# Interface edits in a minibinder against ribosome-recycling factor

The target is bacterial ribosome-recycling factor, which helps disassemble ribosomes after translation ends. The site occupied by the starting design comprises a helix face, a neighbouring strand and nearby loops.

Target sequence: MDYKEIINKIRPELDKVIDFLERELAKIRTGRASPSLVEDVIVDCFGQNFPLKQLAAISIPEPKKILIQPWDKSYIAGIISALEKTGIGANPILDKDVIRIELPPLNEEYRKELLRLLSQRQEDARKTIRRWREEAWDEIQEGERAGKIREDDKFRGKDELQKLVDEYNEKIENLGEKKKQEILI

Starting sequence of the 92-residue minibinder: GISIREALRRILEFFEEYAGKFPSMKGELAYAATIVRVYDSGRASEESAEDLLEIFAEILEERRKKSKNPEEREVFQALLKNLEEKLRELEQ

Backbone model:
């Protein structure tokens, strides 16, 4: 039994923890603009429904501004109407054939709630990382007790396992810091 | 000539009267209402509102040509005539 195989078996599980954290953080709506806020808004084009991303180019020229450039001018009124119904940011402004939305700042009490939620999601991820570390360590120790892993390889495995955990805890910290900056804008 | 604000008001009133009874024309009525709303609230310039009205005239003509209901086609024609008349009055 090779301790490296035991450690390598948990790496996909740790990757899943990171992926889950990313998805959970993406659900936290902030005052920062992104195309995802509007791209799936359904626009009625005279009885036919299309997502906004099929009708326009969407860009973020500044952190709290969304720019929408319809492919065809006939889409403009429908897009404006659909965006008004969403209530995202200020009502859309039409500048020639380009539509702009300004996002309002978050109020301070709500911002504090989002920061608490962020911290909790990070800690949940760290707890799951620790659980996988413990499982791998238990398997390495059982292998050594069964005579399948040498004592010096057990200690090498402990060190390598800790390095892996540190790598993933750093990923959690970086994701949290990035989201924190989005919340604080 | 008339002001853009007055033209928009008369266009929407005409649309409400003539198109409002046709469920198939809810989109056209919503389109007209959107142009008026975006202009009245200062979210579009006079030039942009006029451009939207010209595009709307093209849309109404296409809808008229595709309609299989003679009564519906007659309403589209009336809406189109009203819209074009107000656009001409703006240019005076």
């Amino acid at each position: 039994m090779d301790y490296k195989e035991i450690i390598n078996k948990i790496r996909p599980e740790l990757d899943k923890v990171i992926d889950f954290l990313e998805r959970e953080l993406a659900k936290i709506r902030t005052g920062r603009a992104s195309p995802s806020l509007v791209e799936d808004v359904i626009v009625d084009c005279f009885g036919q429904n299309f997502p906004l991303k099929q009708l326009a180019a969407i860009s973020i020229p500044e952190p709290k501004k969304i720019l929408i450039q319809p492919w065809d001018k006939s889409y403009i009124a429908g897009i404006i109407s659909a965006l008004e119904k969403t209530g995202i940011g200020a009502n859309p402004i039409l500048d020639k054939d380009v539509i702009r939305i300004e996002l309002p700042p978050l109020n301070e009490e709500y911002r504090k709630e989002l920061l608490r939620l962020l911290s909790q999601r990070q800690e949940d991820a760290r707890k799951t990382i620790r659980r996988w570390r413990e499982e791998a360590w238990d398997e390495i120790q059982e292998g050594e007790r069964a005579g399948k892993i040498r004592e010096d390889d057990k200690f090498r495995g402990k060190d390598e396992l800790q390095k892996l955990v540190d790598e993933y805890n750093e990923k959690i910290e970086n994701l949290g810091e990035k989201k924190k900056q989005e919340i604080l804008i | 000539g008339i002001s853009i604000r007055e033209a928009l008001r008369r266009i929407l009133e005409f649309f409400e009267e003539y198109a409002g009874k046709f469920p198939s024309m809810k989109g056209e009525l919503a389109y007209a209402a959107t142009i008026v709303r975006v202009y009245d609230s200062g979210r579009a310039s006079e030039e942009s509102a006029e451009d939207l009205l010209e595009i709307f005239a093209e849309i109404l003509e296409e809808r008229r040509k595709k309609s299989k209901n003679p009564e519906e086609r007659e309403v589209f024609q009336a809406l189109l005539k009203n819209l074009e008349e107000k656009l001409r009055e703006l240019e005076q």

All structures and binding effects described here are computed, and none has been measured. Each step is compared with the parent sequence, meaning the best design up to that point. Edits always refer to the binder.

## Binder helix 3 and the surroundings of target Phe46

Step 1. Should F56L be adopted, the target is predicted to be held about equally tightly. Neither phenylalanine nor leucine at this helix 3 position makes a persistent target contact, which may explain the tolerance. The edit is not kept.

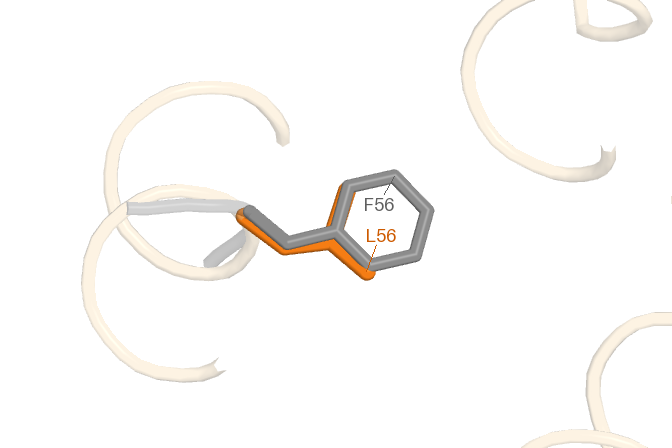
F56L, with the old side chain gray and the new one orange; target residues, blue in close-ups, are too distant to appear. In every panel, a dashed line is a polar contact in that particular model; the description keeps to bonds found in a majority of the models.

Step 2. Introduced into the parent sequence, I59V produces essentially no change in predicted binding and is set aside. The shorter valine still rests against target Phe46. Elsewhere, binder Ser48 loses its contact with target Leu94 and its hydrogen bond to the target Lys96 backbone, apparently at little cost.

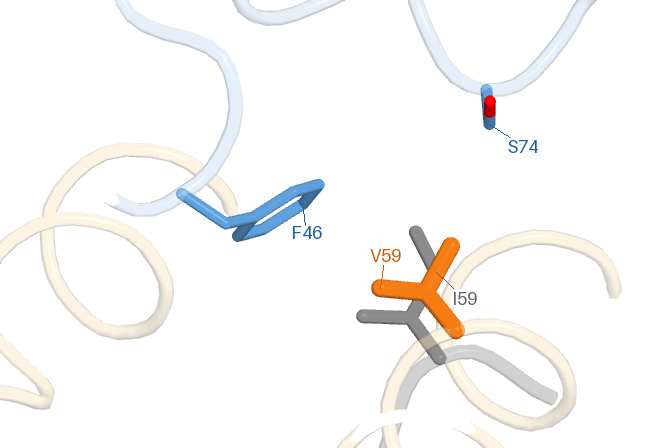
I59V beside target Phe46 and Ser74.

Step 3. If E28R is made, predicted binding falls sharply. Binder Glu28, in helix 2, lies against target Phe46, whereas the arginine variant cannot be placed reliably. The longer side chain or reversed charge may be responsible, but the contacts do not settle this. Glutamate stays.

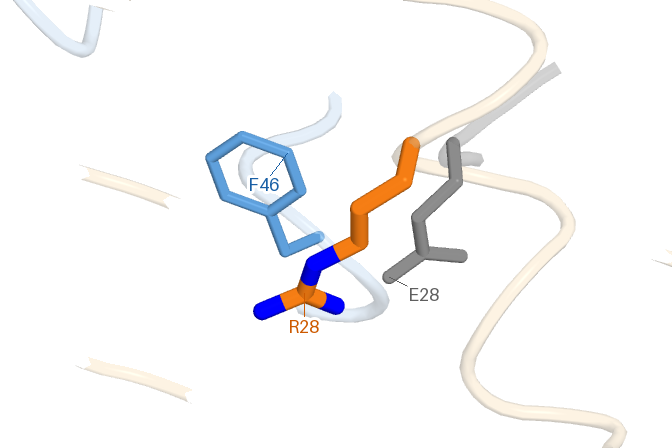
E28R beside target Phe46.

## The binder loop and its flanking helices

Step 4. Should R43I, A44S, I55R and I59L be adopted, the target is expected to be held far more weakly. In the parent sequence, loop residue Arg43 forms a salt bridge with target Glu84, contacts target Asn91 and Ile93, and hydrogen-bonds to the backbone of target Pro92. Its own backbone pairs with that of target Leu94.

Binder Ala44 also touches target Leu94, while binder Ile55 meets target Lys73 and Ser74, and binder Ile59 meets target Phe46. The variant has no dependable binding geometry and is dropped. Losing arginine is a plausible cause, though not isolated here.

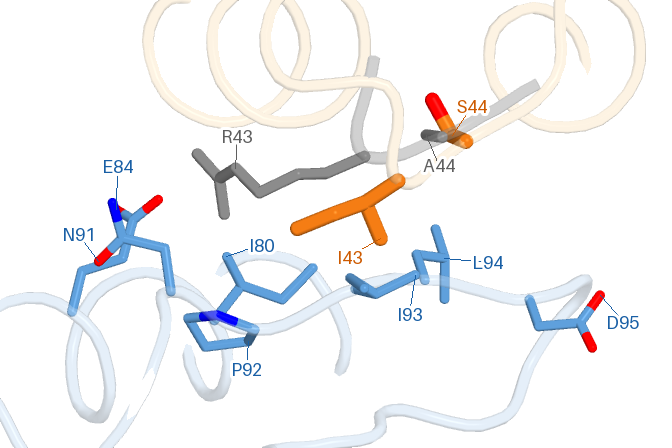
R43I and A44S laid onto the parent pose, near target Glu84 and Asn91 through Asp95.

Step 5. Introduced together, Y31V, R37S, A44P and S48E produce a large predicted loss in binding and are discarded. They remove the binder ring lying against target Phe46 and Ala77, and binder Arg37's salt bridge to target Glu84. They also alter two small binder residues beside target Leu94. With the variant's placement uncertain, these effects cannot be separated.

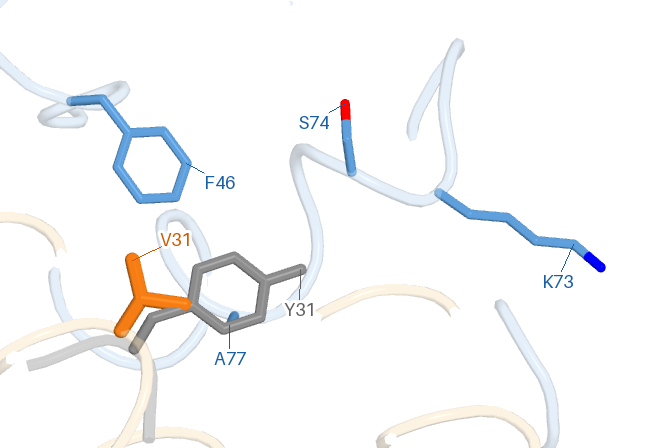
Y31V laid onto the parent pose, with target Phe46, Lys73, Ser74 and Ala77.

Step 6. If E28I, T34S, R43I and L52N are made, predicted binding stays about level, but the binder sits differently. These positions leave their former target partners, including Phe46, Ala77, Glu84 and Leu94. Binder Ile28 now touches target Glu113, and binder Ile43 lies against target Val17, Phe20 and Thr128. Hydrogen bonds join binder Ser34 to target Glu24 and Arg121, and binder Asn52 to target Arg121 and Asp124. The tie therefore says little about tolerance at the original site, and the parent sequence stands.

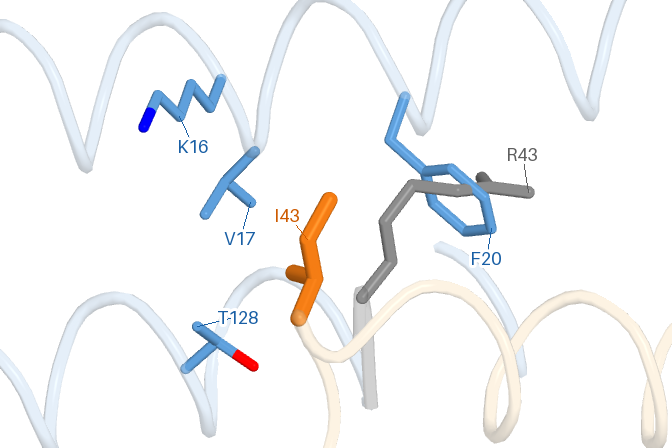
R43I with the old binder laid onto the new pose, near target Lys16, Val17, Phe20 and Thr128.

Step 7. Should R43H be adopted, a much weaker hold on the target is predicted. No reliable pose emerges, and arginine is retained. Histidine is shorter and mostly uncharged, so it probably cannot reproduce arginine's links to both target Glu84 and the target Pro92 backbone.

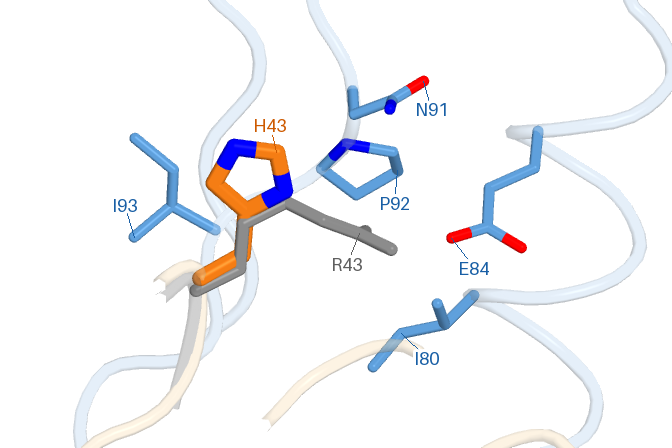
R43H among target Ile80, Glu84, Asn91, Pro92 and Ile93.

## The target helix face and positions outside the interface

Step 8. Introduced into the parent sequence, Y31D produces a loss in predicted binding and is rejected. Aspartate still touches target Ala77, but binder positions 31 and 28 both lose contact with target Phe46. A short, charged group seems a poor substitute for a ring on this nonpolar patch.

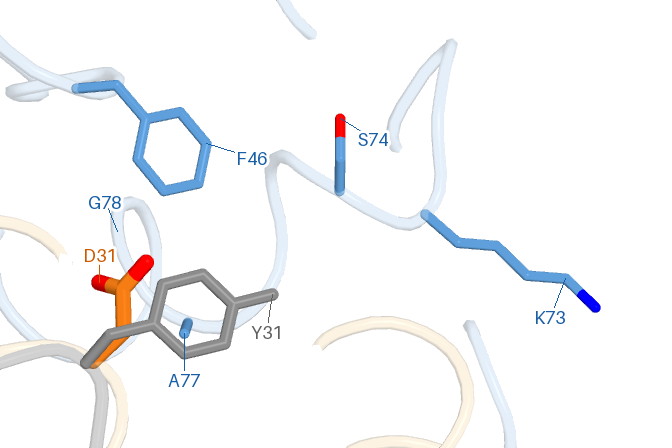
Y31D near target Phe46, Ser74, Ala77 and Gly78.

Step 9. If Y18Q, Y31F, S48N and I59V are made, computed binding drops steeply. Binder Tyr18, in helix 1, has no lasting target contact. Binder Tyr31 and Ile59 adjoin target Phe46, and binder Ser48 adjoins target Leu94 and Lys96. The variant cannot be positioned with confidence, leaving the cause unresolved, and it is not kept.

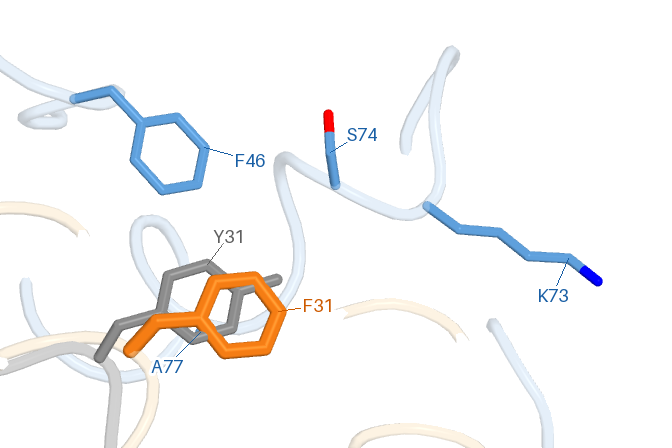
Y31F near target Phe46, Lys73, Ser74 and Ala77.

Step 10. Should R37T, V38Q, R43A and I55M be adopted, the target is predicted to be held more weakly. Both arginines that pair with target Glu84 disappear, glutamine replaces a valine grazing target Ile80 and Pro92, and the side chain against target Lys73 and Ser74 changes. Lost charge pairing may contribute, but no trustworthy pose is available to support this. The parent sequence is unchanged.

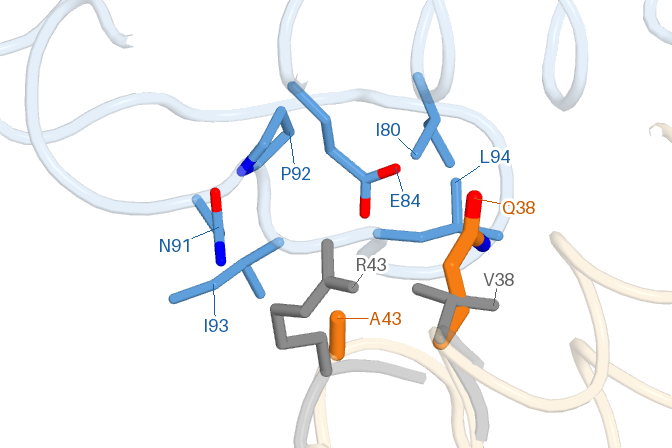
R43A and V38Q laid onto the parent pose, near target Ile80, Glu84, Pro92 and Leu94.

Step 11. Introduced into the parent sequence, F22Y produces a predicted gain in binding and is carried forward. This binder loop position has no stable target contact with or without the added hydroxyl, so its contacts do not explain the gain.

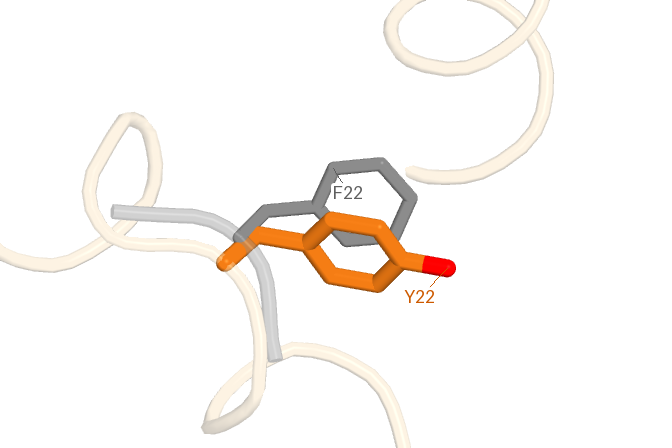
F22Y, with no target residue near enough to be drawn.

Step 12. If I4M, Y31F, I35V and I59V are made, predicted binding goes down. Binder Phe31 keeps the contacts with target Phe46 and Ala77 but lacks the hydrogen bond that tyrosine makes to the target Ser74 backbone in the current parent. Binder Val59 keeps target Phe46 but no longer reaches that serine.

Binder positions 4 and 35 make no sustained target contact before or after, while binder Val38 gains one with target Ile80. Reduced contact with target Ser74 may matter, although no edit is isolated. None is retained.

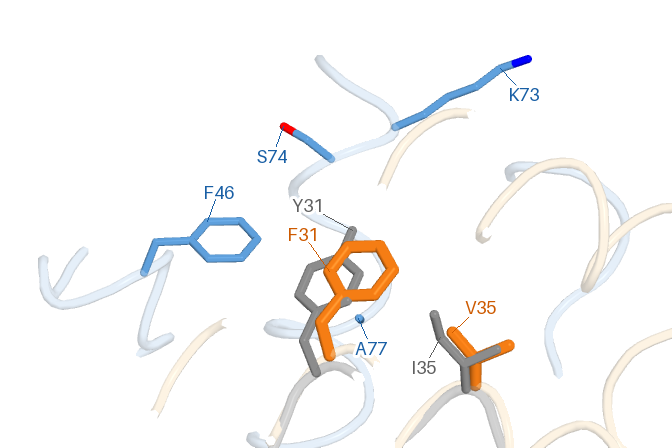
Y31F and I35V with target Phe46, Lys73, Ser74 and Ala77.

Step 13. Should Y31F, V38L, I55T and F56L be adopted, the target is expected to be held more tightly, and all four enter the parent sequence. Binder Leu38 settles against target Ile80 and Leu94, where valine only skimmed the surface. Binder Phe31 contacts target Phe46, Ser74 and Ala77 without tyrosine's hydrogen bond. Binder Thr55 keeps target Lys73 but loses target Ser74, and binder position 56 still has no regular partner.

Binder Thr34 and Arg37 gain hydrogen bonds to target Ser81, while binder Ser48 loses contact with target Leu94. Better filling of a hydrophobic gap by binder Leu38 is a reasonable inference, but the gain belongs to the combination.

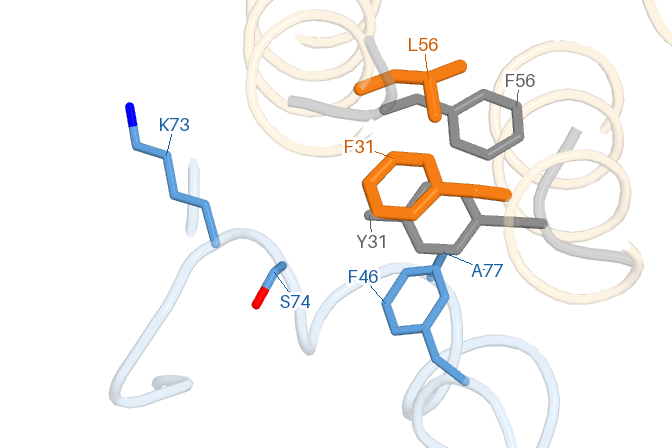
Y31F and F56L with target Phe46, Lys73, Ser74 and Ala77.

## Polar contacts at target Ser81 and Lys96

Step 14. Introduced together, T34I, E47Q, S48R and L52M produce a large loss in predicted binding, with no credible pose. Binder Thr34 sits against target Ala77 and Ile80, and isoleucine lacks its hydroxyl for bonding to target Ser81. Binder Glu47 only brushes target Lys96, binder Ser48 bonds to that residue's backbone, and binder Leu52 contacts target Ile76 and Leu94. Crowding at binder positions 34 and 48 is one possible explanation. The edits are dropped.

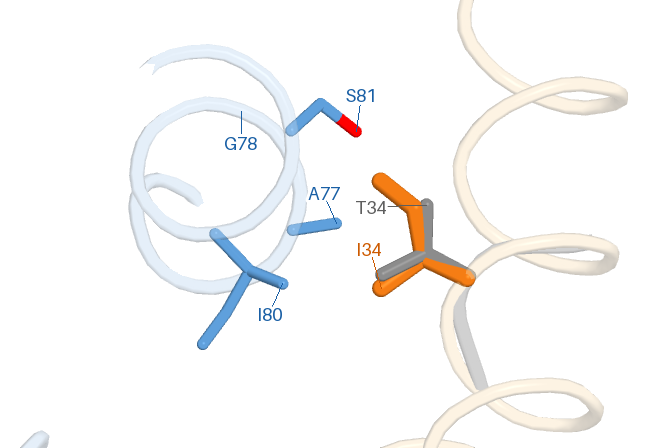
T34I laid onto the parent pose, with target Ala77, Gly78, Ile80 and Ser81.

Step 15. If S48T is made, predicted binding stays roughly where it was. Threonine preserves the hydrogen bond to the target Lys96 backbone and adds packing against target Leu94 and Lys96. Binder Ala44 loses its contact with target Leu94, perhaps offsetting this. Serine remains.

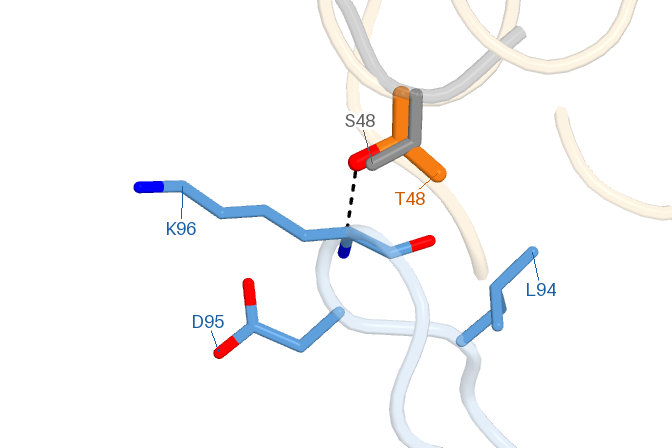
S48T beside target Leu94, Asp95 and Lys96.

## The interface as a whole

The best design comes from step 13 and carries F22Y, Y31F, V38L, I55T and F56L. It is predicted to bind far better than the starting design, with a confidently modelled interface.

Final sequence: GISIREALRRILEFFEEYAGKYPSMKGELAFAATIVRLYDSGRASEESAEDLLETLAEILEERRKKSKNPEEREVFQALLKNLEEKLRELEQ

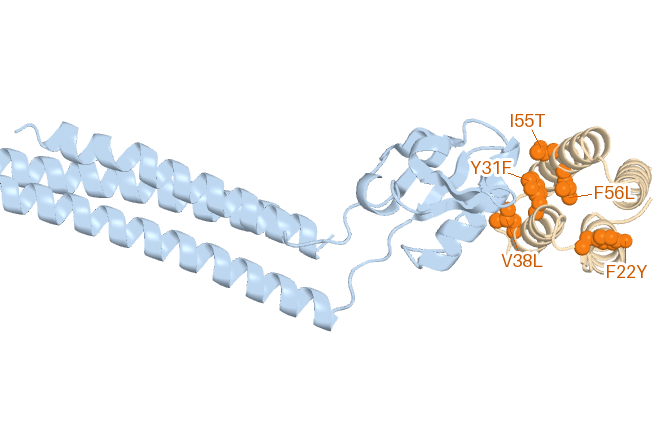
The final complex, with the target pale blue, the binder pale orange and side chains that differ from the start as orange spheres.

At this site, the predictions favor arginine at binder position 43, linking target Glu84 to the backbone around target Pro92, and an aromatic ring at binder position 31 against target Phe46 and Ala77. Glutamate is strongly preferred to arginine at binder position 28, and tyrosine is preferred to phenylalanine at 22 for reasons the contacts leave open.

With support only from combined edits, they also favor binder leucines at 38 and 52 over target Ile76, Ile80 and Leu94, and binder Thr34 and Arg37 facing target Ser81 and Glu84. Binder position 48 accepts serine or threonine, and 59 accepts isoleucine or, as a lone edit, valine.

The predictions disfavor histidine at binder position 43, aspartate at 31, and combinations that remove the partners of target Glu84 or put larger polar side chains than threonine at binder position 48.